A site made of exposed aliphatic side chains and open backbone edges poses a twofold chemical problem: a binder must cover the nonpolar surface while supplying partners for the polar groups it buries. The target, a transcription elongation factor from the TACK group of archaea (possibly a single domain of it), presented such a site on its strands and loops, near an N-terminal segment rich in arginine and lysine.

Target sequence: MGRRKRRVIKVFKRKLPKILACPRCGNISLIVERVSDDLVNIKCGTCHLLYSYPASKEKEYIDTYNEFIDKINSGEIKI

Starting nanobody: QVQLVESGGGLVQPGGSLRLSCAASGFSISDHGNSWVRQAPGEGFEWVSSILINGTTYDGDSAKGRFTTSRDDAKNTLYLQMSNLQPEDTGVYYCATNIYYYDGSWEQSWGQGTQVTVSS

Co-folded model of the target and the binder:
Amino acid sequence: MGRRKRRVIKVFKRKLPKILACPRCGNISLIVERVSDDLVNIKCGTCHLLYSYPASKEKEYIDTYNEFIDKINSGEIKI
Amino acid sequence: QVQLVESGGGLVQPGGSLRLSCAASGFSISDHGNSWVRQAPGEGFEWVSSILINGTTYDGDSAKGRFTTSRDDAKNTLYLQMSNLQPEDTGVYYCATNIYYYDGSWEQSWGQGTQVTVSS
């Protein structure tokens, strides 16, 4: 049984947002971007979902996104 | 190593056209989803368009009817053909690719951006 290949190390990342699948429409058009030390915007360019979500500066965008999804699935956030 | 390099930006008059290119190396661009995103001065990021592995495109409101996203697999290059450009289209244009791995993980790679300025 072979080992799993290690993730390829890259490359040039500035303070760019993440582009993710929208939980409402399913399209990969959702931007998660930081607007302040305590806040990110979560916005979909297709269905126009817009949510300002509290997130500390230390939190990775993917973790913020997963938390947002969990709250939608639990019913805490309605979209 | 994965790399994306945008080019083709510049200064253009209102109503003009530009074609942006995003040359990929270190991976095959046809194996992944690709997006164009832009940022105007002092603004947040705006998703412009995406092209899926199967070639299907999704366009944002600002791109519909004016911009066309395409891919040349032989050249490993993503394109954005922009027409009828207006001052509101001014900004830095980035290409981004979601790179998926066998273990189900993924990461997103971005180019450095290319400046588009629409001004009389």
């Amino acid at each position: 049984m072979g080992r799993r290949k290690r993730r390829v190390i890259k490359v040039f990342k500035r303070k760019l947002p993440k582009i993710l699948a929208c939980p409402r429409c399913g399209n990969i058009s959702l931007i998660v971007e930081r607007v302040s030390d305590d806040l990110v915007n979560i916005k979909c360019g297709t269905c126009h979902l817009l949510y300002s979500y509290p997130a500390s500066k230390e939190k990775e965008y993917i973790d913020t996104y997963n938390e947002f999804i969990d709250k939608i699935n639990s019913g805490e956030i309605k979209i | 190593q994965v790399q994306l390099v945008e080019s083709g930006g510049g200064l253009v008059q209102p109503g003009g056209s530009l074609r942006l290119s995003c040359a990929a190396s270190g991976f095959s661009i046809s194996d992944h989803g690709n997006s164009w995103v832009r940022q105007a001065p002092g603004e947040g990021f705006e998703w412009v368009s995406s092209i899926l592995i199967n070639g299907t495109t999704y366009d944002g409101d600002s791109a519909k009817g004016r911009f066309t996203t395409s891919r040349d697999d032989a050249k490993n290059t993503l394109y954005l053909q922009m027409s009828n450009l207006q001052p509101e289209d001014t900004g830095v244009y980035y290409c981004a690719t979601n790179i998926y791995y066998y273990d189900g993980s993924w990461e997103q790679s971005w180019g450095q951006g290319t400046q588009v300025t629409v001004s009389s």

Residues were numbered sequentially along each chain, not by an antibody scheme. All structures and outcomes were computed, with a predicted interface rather than an assay deciding each comparison. Each design was compared with its parent, the best design up to that point.

The starting nanobody engaged the site largely through its framework. Its V37, F45, W47 and W110 covered a surface that included target L16, P17, I19 and I31, and its D61 hydrogen-bonded to target H48.

The first design combined A96D and S109F in CDR3. Binder A96 grazed target I19, and binder S109 had no stable contact. Predicted engagement of the target waned. No reliable pose emerged. Burying a carboxylate beside an isoleucine could have been costly, although the effect of the phenylalanine was not separated.

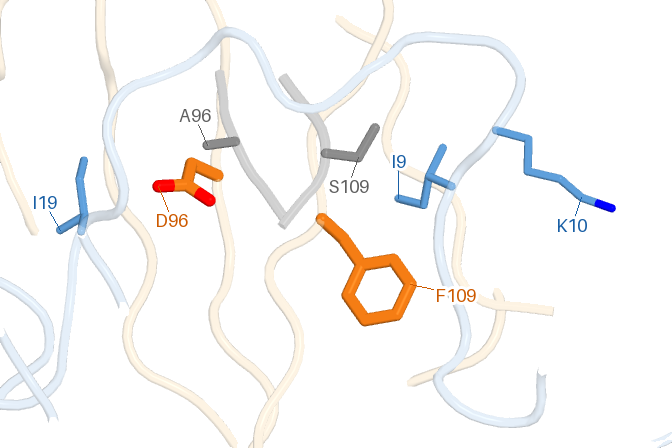
A96D and S109F near target I9, K10 and I19, with old side chains in gray, new ones in orange and target residues in blue. Throughout, dashed lines are the polar contacts of just the one model drawn; only those that persist from model to model count as bonds in the text.

Design 2 introduced Y102H and D103G at CDR3 positions that made no consistent contact with the target. Once they were introduced, the modelled interaction weakened. The pose was uncertain, and the contacts offered no explanation. Removing an acidic group opposite a basic target, or loosening the loop with glycine, may have contributed.

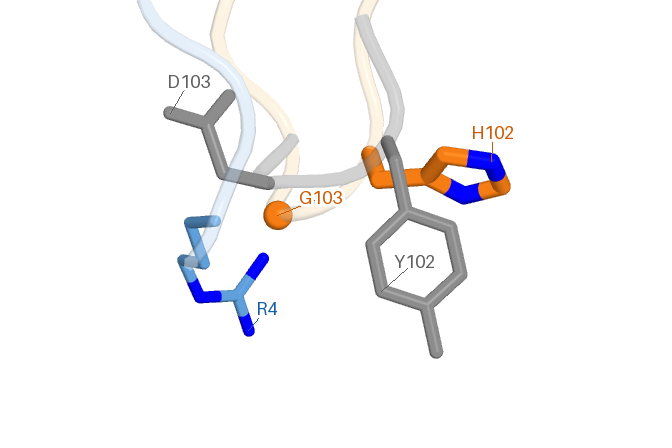
Y102H and D103G, overlaid on the parent's pose, with target R4.

Design 3 carried S50N alone. Binder S50, in CDR2, hydrogen-bonded to the backbone of target I28. In this variant, the predicted interaction was weakened. The model found no dependable placement, suggesting that the longer amide could not simply take over from the hydroxyl in this parent.

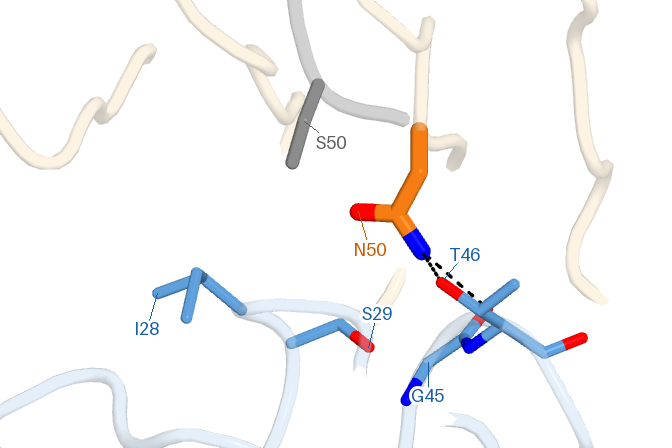
S50N beside target I28, S29, G45 and T46.

Design 4 made the CDR2 edit Y58K, replacing a ring that rested against target N27. Predicted binding improved, and the edit was carried forward. The lysine had no persistent contact, and the hydrogen bond from binder S50 to target I28 disappeared. The contacts therefore did not account for the gain, though a flexible side chain may have suited this polar edge better than a bulky ring.

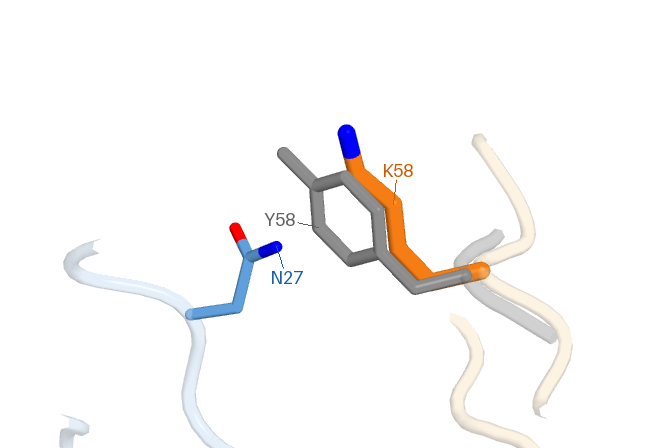
Y58K beside target N27.

Design 5 paired S28T in CDR1 with Q108E in CDR3. Binder S28 had no regular partner, whereas binder Q108 lay against target K18 and I19 and hydrogen-bonded to the I19 backbone. The pair was computed to be strongly unfavorable. No credible pose remained. Q108E was the likelier cause, since glutamate lacks the amide's hydrogen-bond donor and would bring charge onto an isoleucine, but it was not tested alone.

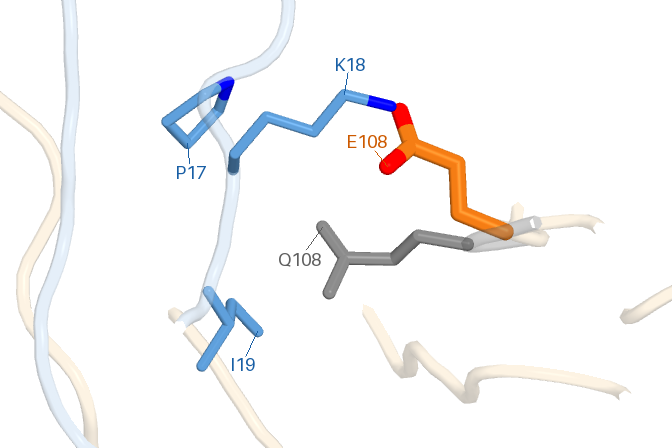
Q108E, overlaid on the parent's pose, with target P17, K18 and I19.

Design 6 combined S50V and A96P, at binder positions that lightly touched target I28 and I19, respectively. The edits gave a predicted affinity that was severely compromised. The valine packed against target G45 and the proline against target I19, but the pose moved. Binder W47 gained contact with target I19, while binder V37 lost target I19 and I31, and binder D61 lost its bond to target H48. The new nonpolar contacts apparently did not repay the disruption of the framework interface.

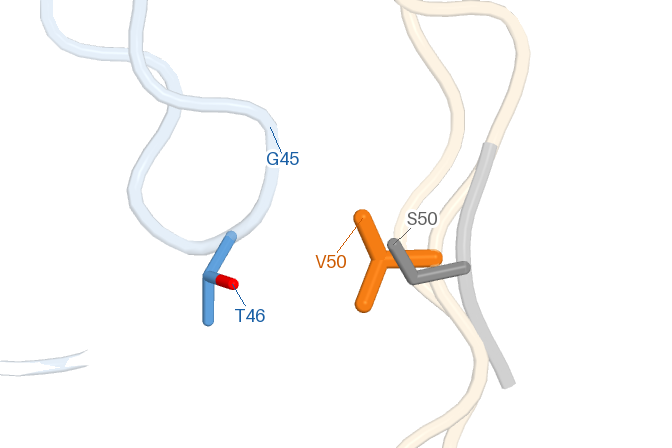
S50V with target G45 and T46, the parent overlaid on the variant's pose.

Design 7 introduced S35L in CDR1 and S50E in CDR2. The two binder serines only brushed target I19 and I28, respectively. Modelled engagement fell sharply. The complex could not be placed with confidence. Either larger side chain could have crowded the interface, and glutamate could not donate a hydrogen bond to a backbone carbonyl.

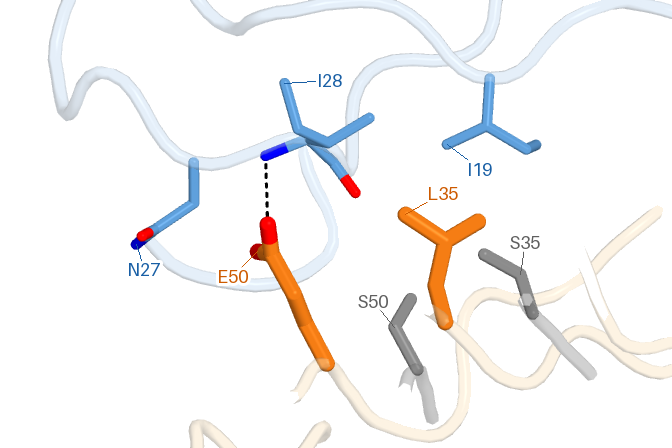
S35L and S50E near target I19, N27 and I28.

Design 8 combined N34M in CDR1 with Y102D in CDR3, where neither original residue held a steady contact. With these edits, the predicted interaction strengthened, and both passed into the parent. The pose shifted, yet neither new residue settled against the target. Better packing within the nanobody or long-range attraction between aspartate and the basic target were possible reasons, but the contacts established neither.

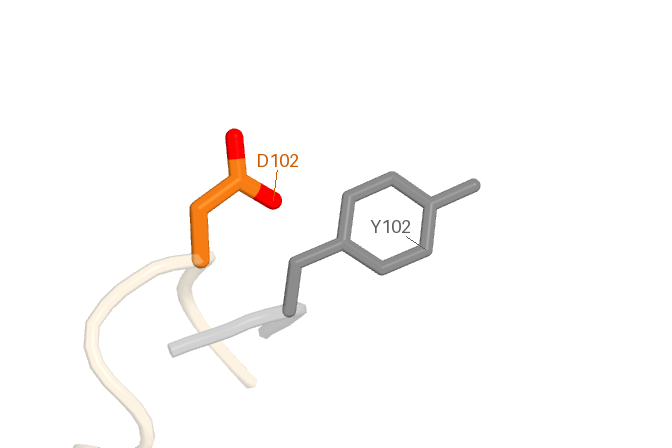
Y102D, the parent overlaid on the variant's pose, with no target residue close enough to draw.

Design 9 joined the reversion K58Y to I99V in CDR3. Binder K58 now grazed target N27, and binder I99 had no lasting contact. The computed interaction was greatly weakened. No trustworthy pose was obtained. This agreed with the earlier preference for lysine over tyrosine at binder position 58, although shortening the isoleucine may also have mattered.

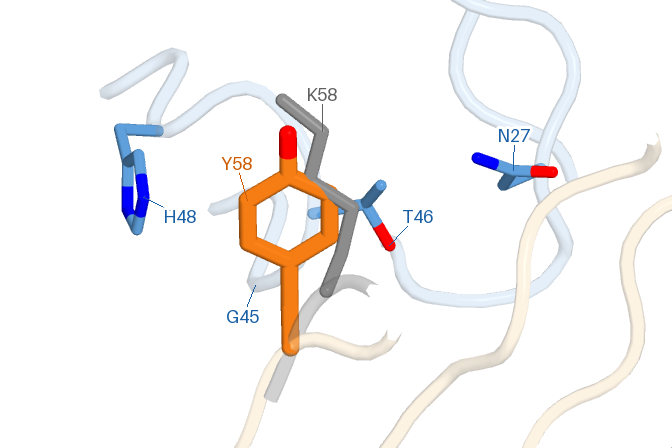
K58Y near target N27, G45, T46 and H48.

Design 10 introduced G33M in CDR1 and N54G in CDR2, neither position having a stable contact. Binding was predicted to improve, and both edits were retained. Binder M33 packed against target I28, while binder G54 remained uninvolved. A flexible, nonpolar side chain plausibly covered an isoleucine that glycine could not reach, though a contribution from N54G could not be excluded.

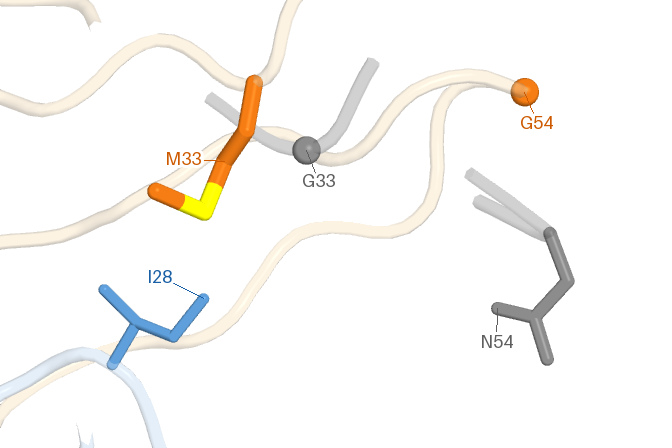
G33M and N54G with target I28.

Design 11 combined Y101N and S105L in CDR3. Binder Y101, which had initially touched target V8, by now lay along target K5, R6 and R7, with a backbone hydrogen bond to target R4. Binder S105 skimmed target R7. The combination was highly unfavorable in the prediction. The pose became unreliable. An aromatic ring can pack against long basic side chains in a way that asparagine cannot, which may explain the loss, but the leucine was an equally unisolated change.

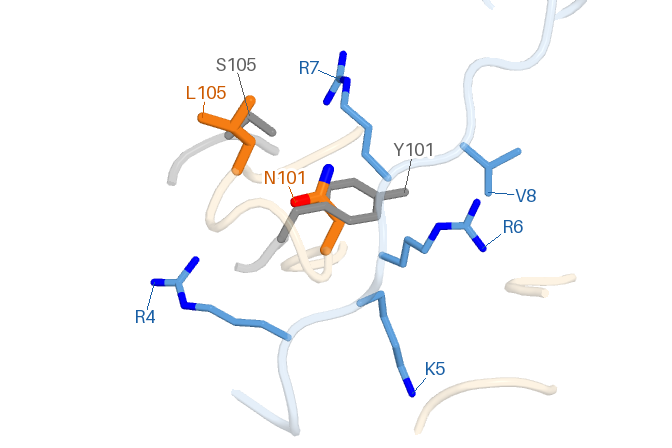
Y101N and S105L, overlaid on the parent's pose, with target R4 through V8.

Design 12 made the edits Y100K and Y101D. Binder Y100 shared a main-chain hydrogen bond with target K5, and binder Y101 lay along the same basic segment. The expected affinity was heavily compromised. No convincing pose was found. Any attraction from the aspartate apparently failed to offset the removal of both rings and the placement of a lysine beside a positively charged segment.

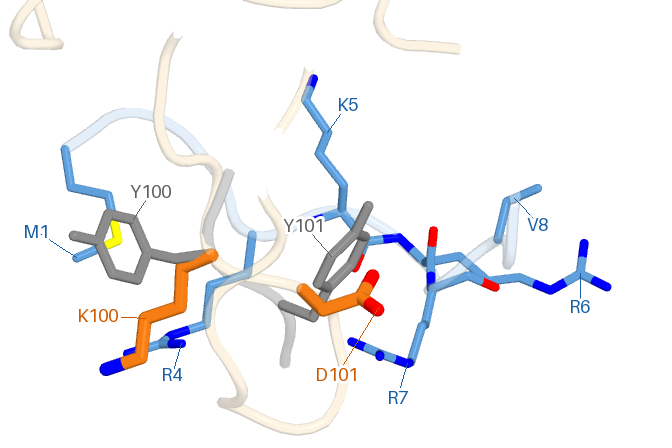
Y100K and Y101D, overlaid on the parent's pose, with target M1 and R4 through V8.

Design 13 paired S50N with L52Y in CDR2. Binder S50 made only glancing contact with target I28, and binder L52 had no regular partner. Predicted engagement intensified, and this design became the parent. Binder N50 hydrogen-bonded to the backbone of target I28, binder Y52 made no steady contact, and binder F45 ceased to pack against target E33. The amide may have reached a backbone group that serine no longer held. Because S50N alone had lowered predicted binding in design 3, any benefit probably depended on L52Y or on the intervening edits.

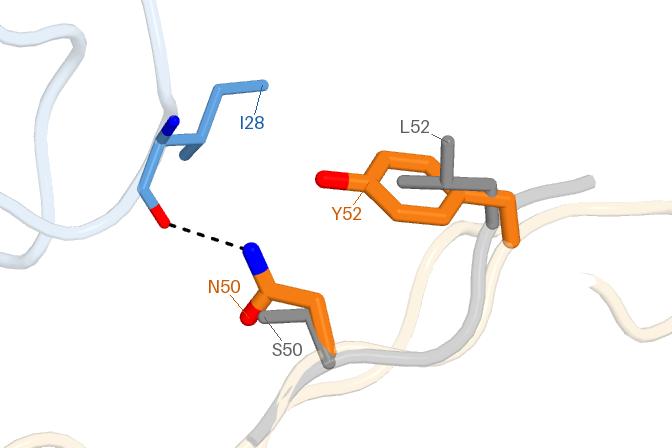
S50N and L52Y with target I28.

Design 14 combined N50F and K58G. Binder N50 held the bond to the target I28 backbone, and binder K58 now packed against target N27. Once both were replaced, the modelled interaction weakened markedly. The model gave no secure pose. Phenylalanine added bulk without a hydrogen-bonding side chain, and glycine removed the packing surface, so either could have been responsible.

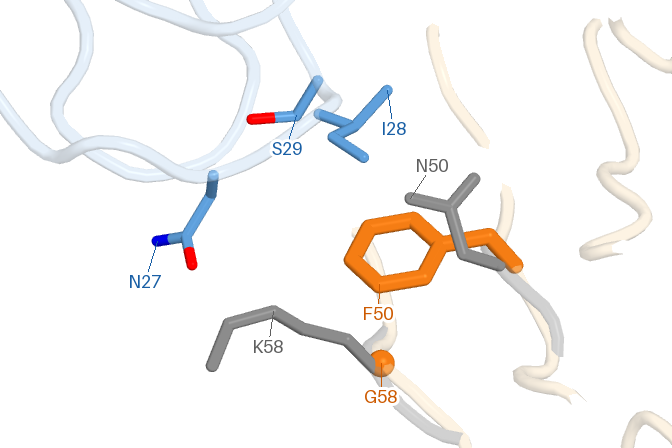
N50F and K58G, overlaid on the parent's pose, with target N27, I28 and S29.

Design 15 carried only A96M, at the binder alanine that grazed target I19. In this variant, the predicted interaction was much weaker. The methionine packed against target I19, but binder V37 lost contact with target I31. The longer side chain probably acted as a wedge, gaining local contact at the expense of the neighboring fit.

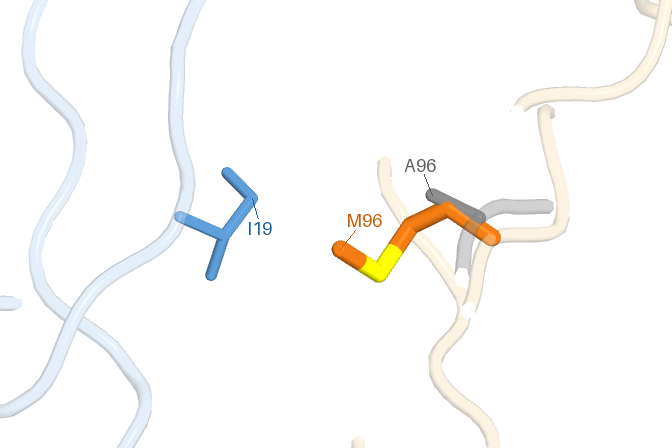
A96M beside target I19.

Design 16 introduced M33P and M34T in CDR1. Binder M33 rested on target I28, and binder M34 had no consistent contact. Computed binding was reduced. The proline still touched target I28, and the threonine stayed uninvolved. Binder N50 went from hydrogen bonding to packing against target I28, binder W47 gained a bond to that residue's backbone, and binder Y52 gained one to target N27. These contacts did not explain the decline, which may have reflected altered CDR1 geometry.

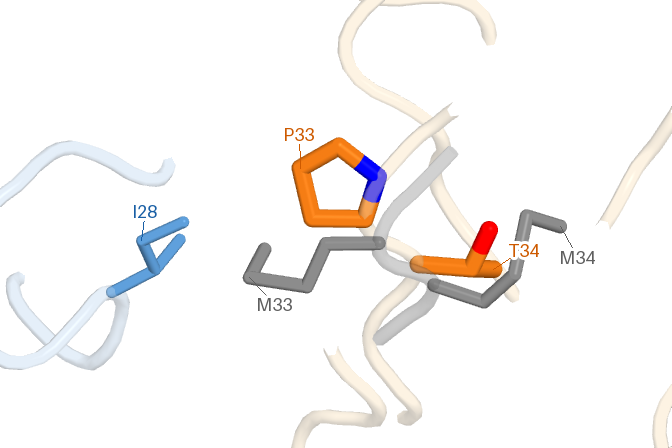
M33P and M34T with target I28, the parent overlaid on the variant's pose.

Design 17 made the single edit A96S, again at the alanine bordering target I19. It had essentially no predicted effect, and the parent was kept. The serine touched target I19 just as lightly. Together with the aspartate, proline and methionine variants, this suggested that the position accepted a small, uncharged residue that left the backbone undisturbed.

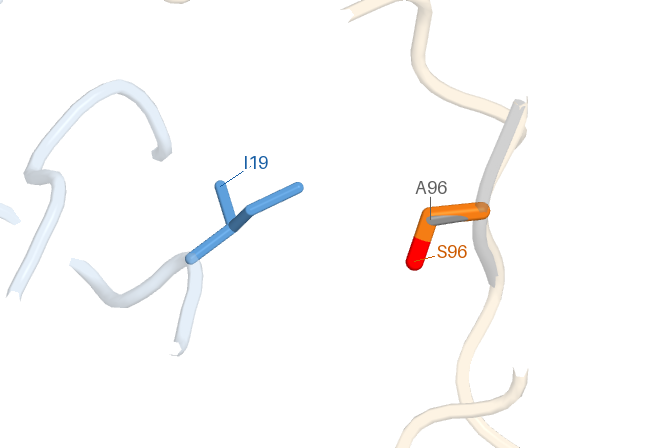
A96S beside target I19, the parent overlaid on the variant's pose.

Design 13 was the best overall, carrying G33M, N34M, S50N, L52Y, N54G, Y58K and Y102D. Its interface was modelled with confidence, and its predicted binding was far better than that of the starting nanobody.

Final sequence: QVQLVESGGGLVQPGGSLRLSCAASGFSISDHMMSWVRQAPGEGFEWVSNIYIGGTTKDGDSAKGRFTTSRDDAKNTLYLQMSNLQPEDTGVYYCATNIYYDDGSWEQSWGQGTQVTVSS

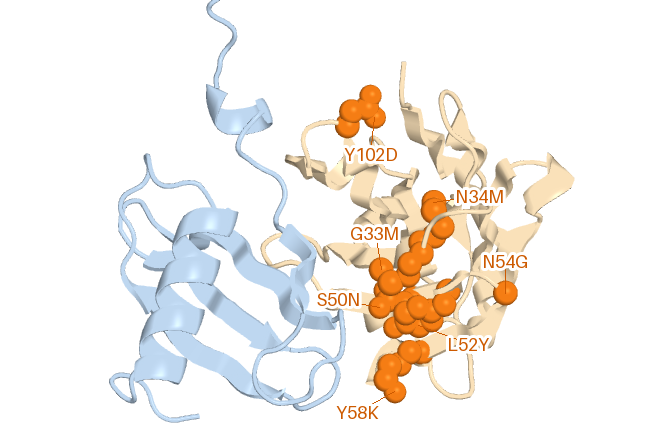
The final complex, with the target in pale blue, the binder in pale orange and side chains that differ from the start as orange spheres.

The predictions favored a binder that covered the target's nonpolar surface with aliphatic and aromatic side chains. Binder V37 lay on target I19 and I31, binder W47 on target S29, I31 and G45, and binder W106 on target L20. Binder F45, Y94 and W110 gathered around target L16, with the phenylalanine and tryptophan also covering target P17. Polar anchors came from the binder F45 backbone to target E33 and K43, from binder D61 to target H48, and from the neutral amide of binder Q108 to the target I19 backbone.

Around target N27 and I28, the predictions favored lysine at binder position 58 and, as parts of paired edits, methionine at 33 and asparagine at 50. Binder position 96 was best kept small, as alanine or serine. The predictions disfavored bulk at 96, as well as combinations that placed valine, glutamate or phenylalanine at 50 or an acid at 108. They also disfavored pairs that removed binder Y101, although that residue was not among the final steady contacts. Added contact was not predicted to help when it displaced the framework from target I19 or I31.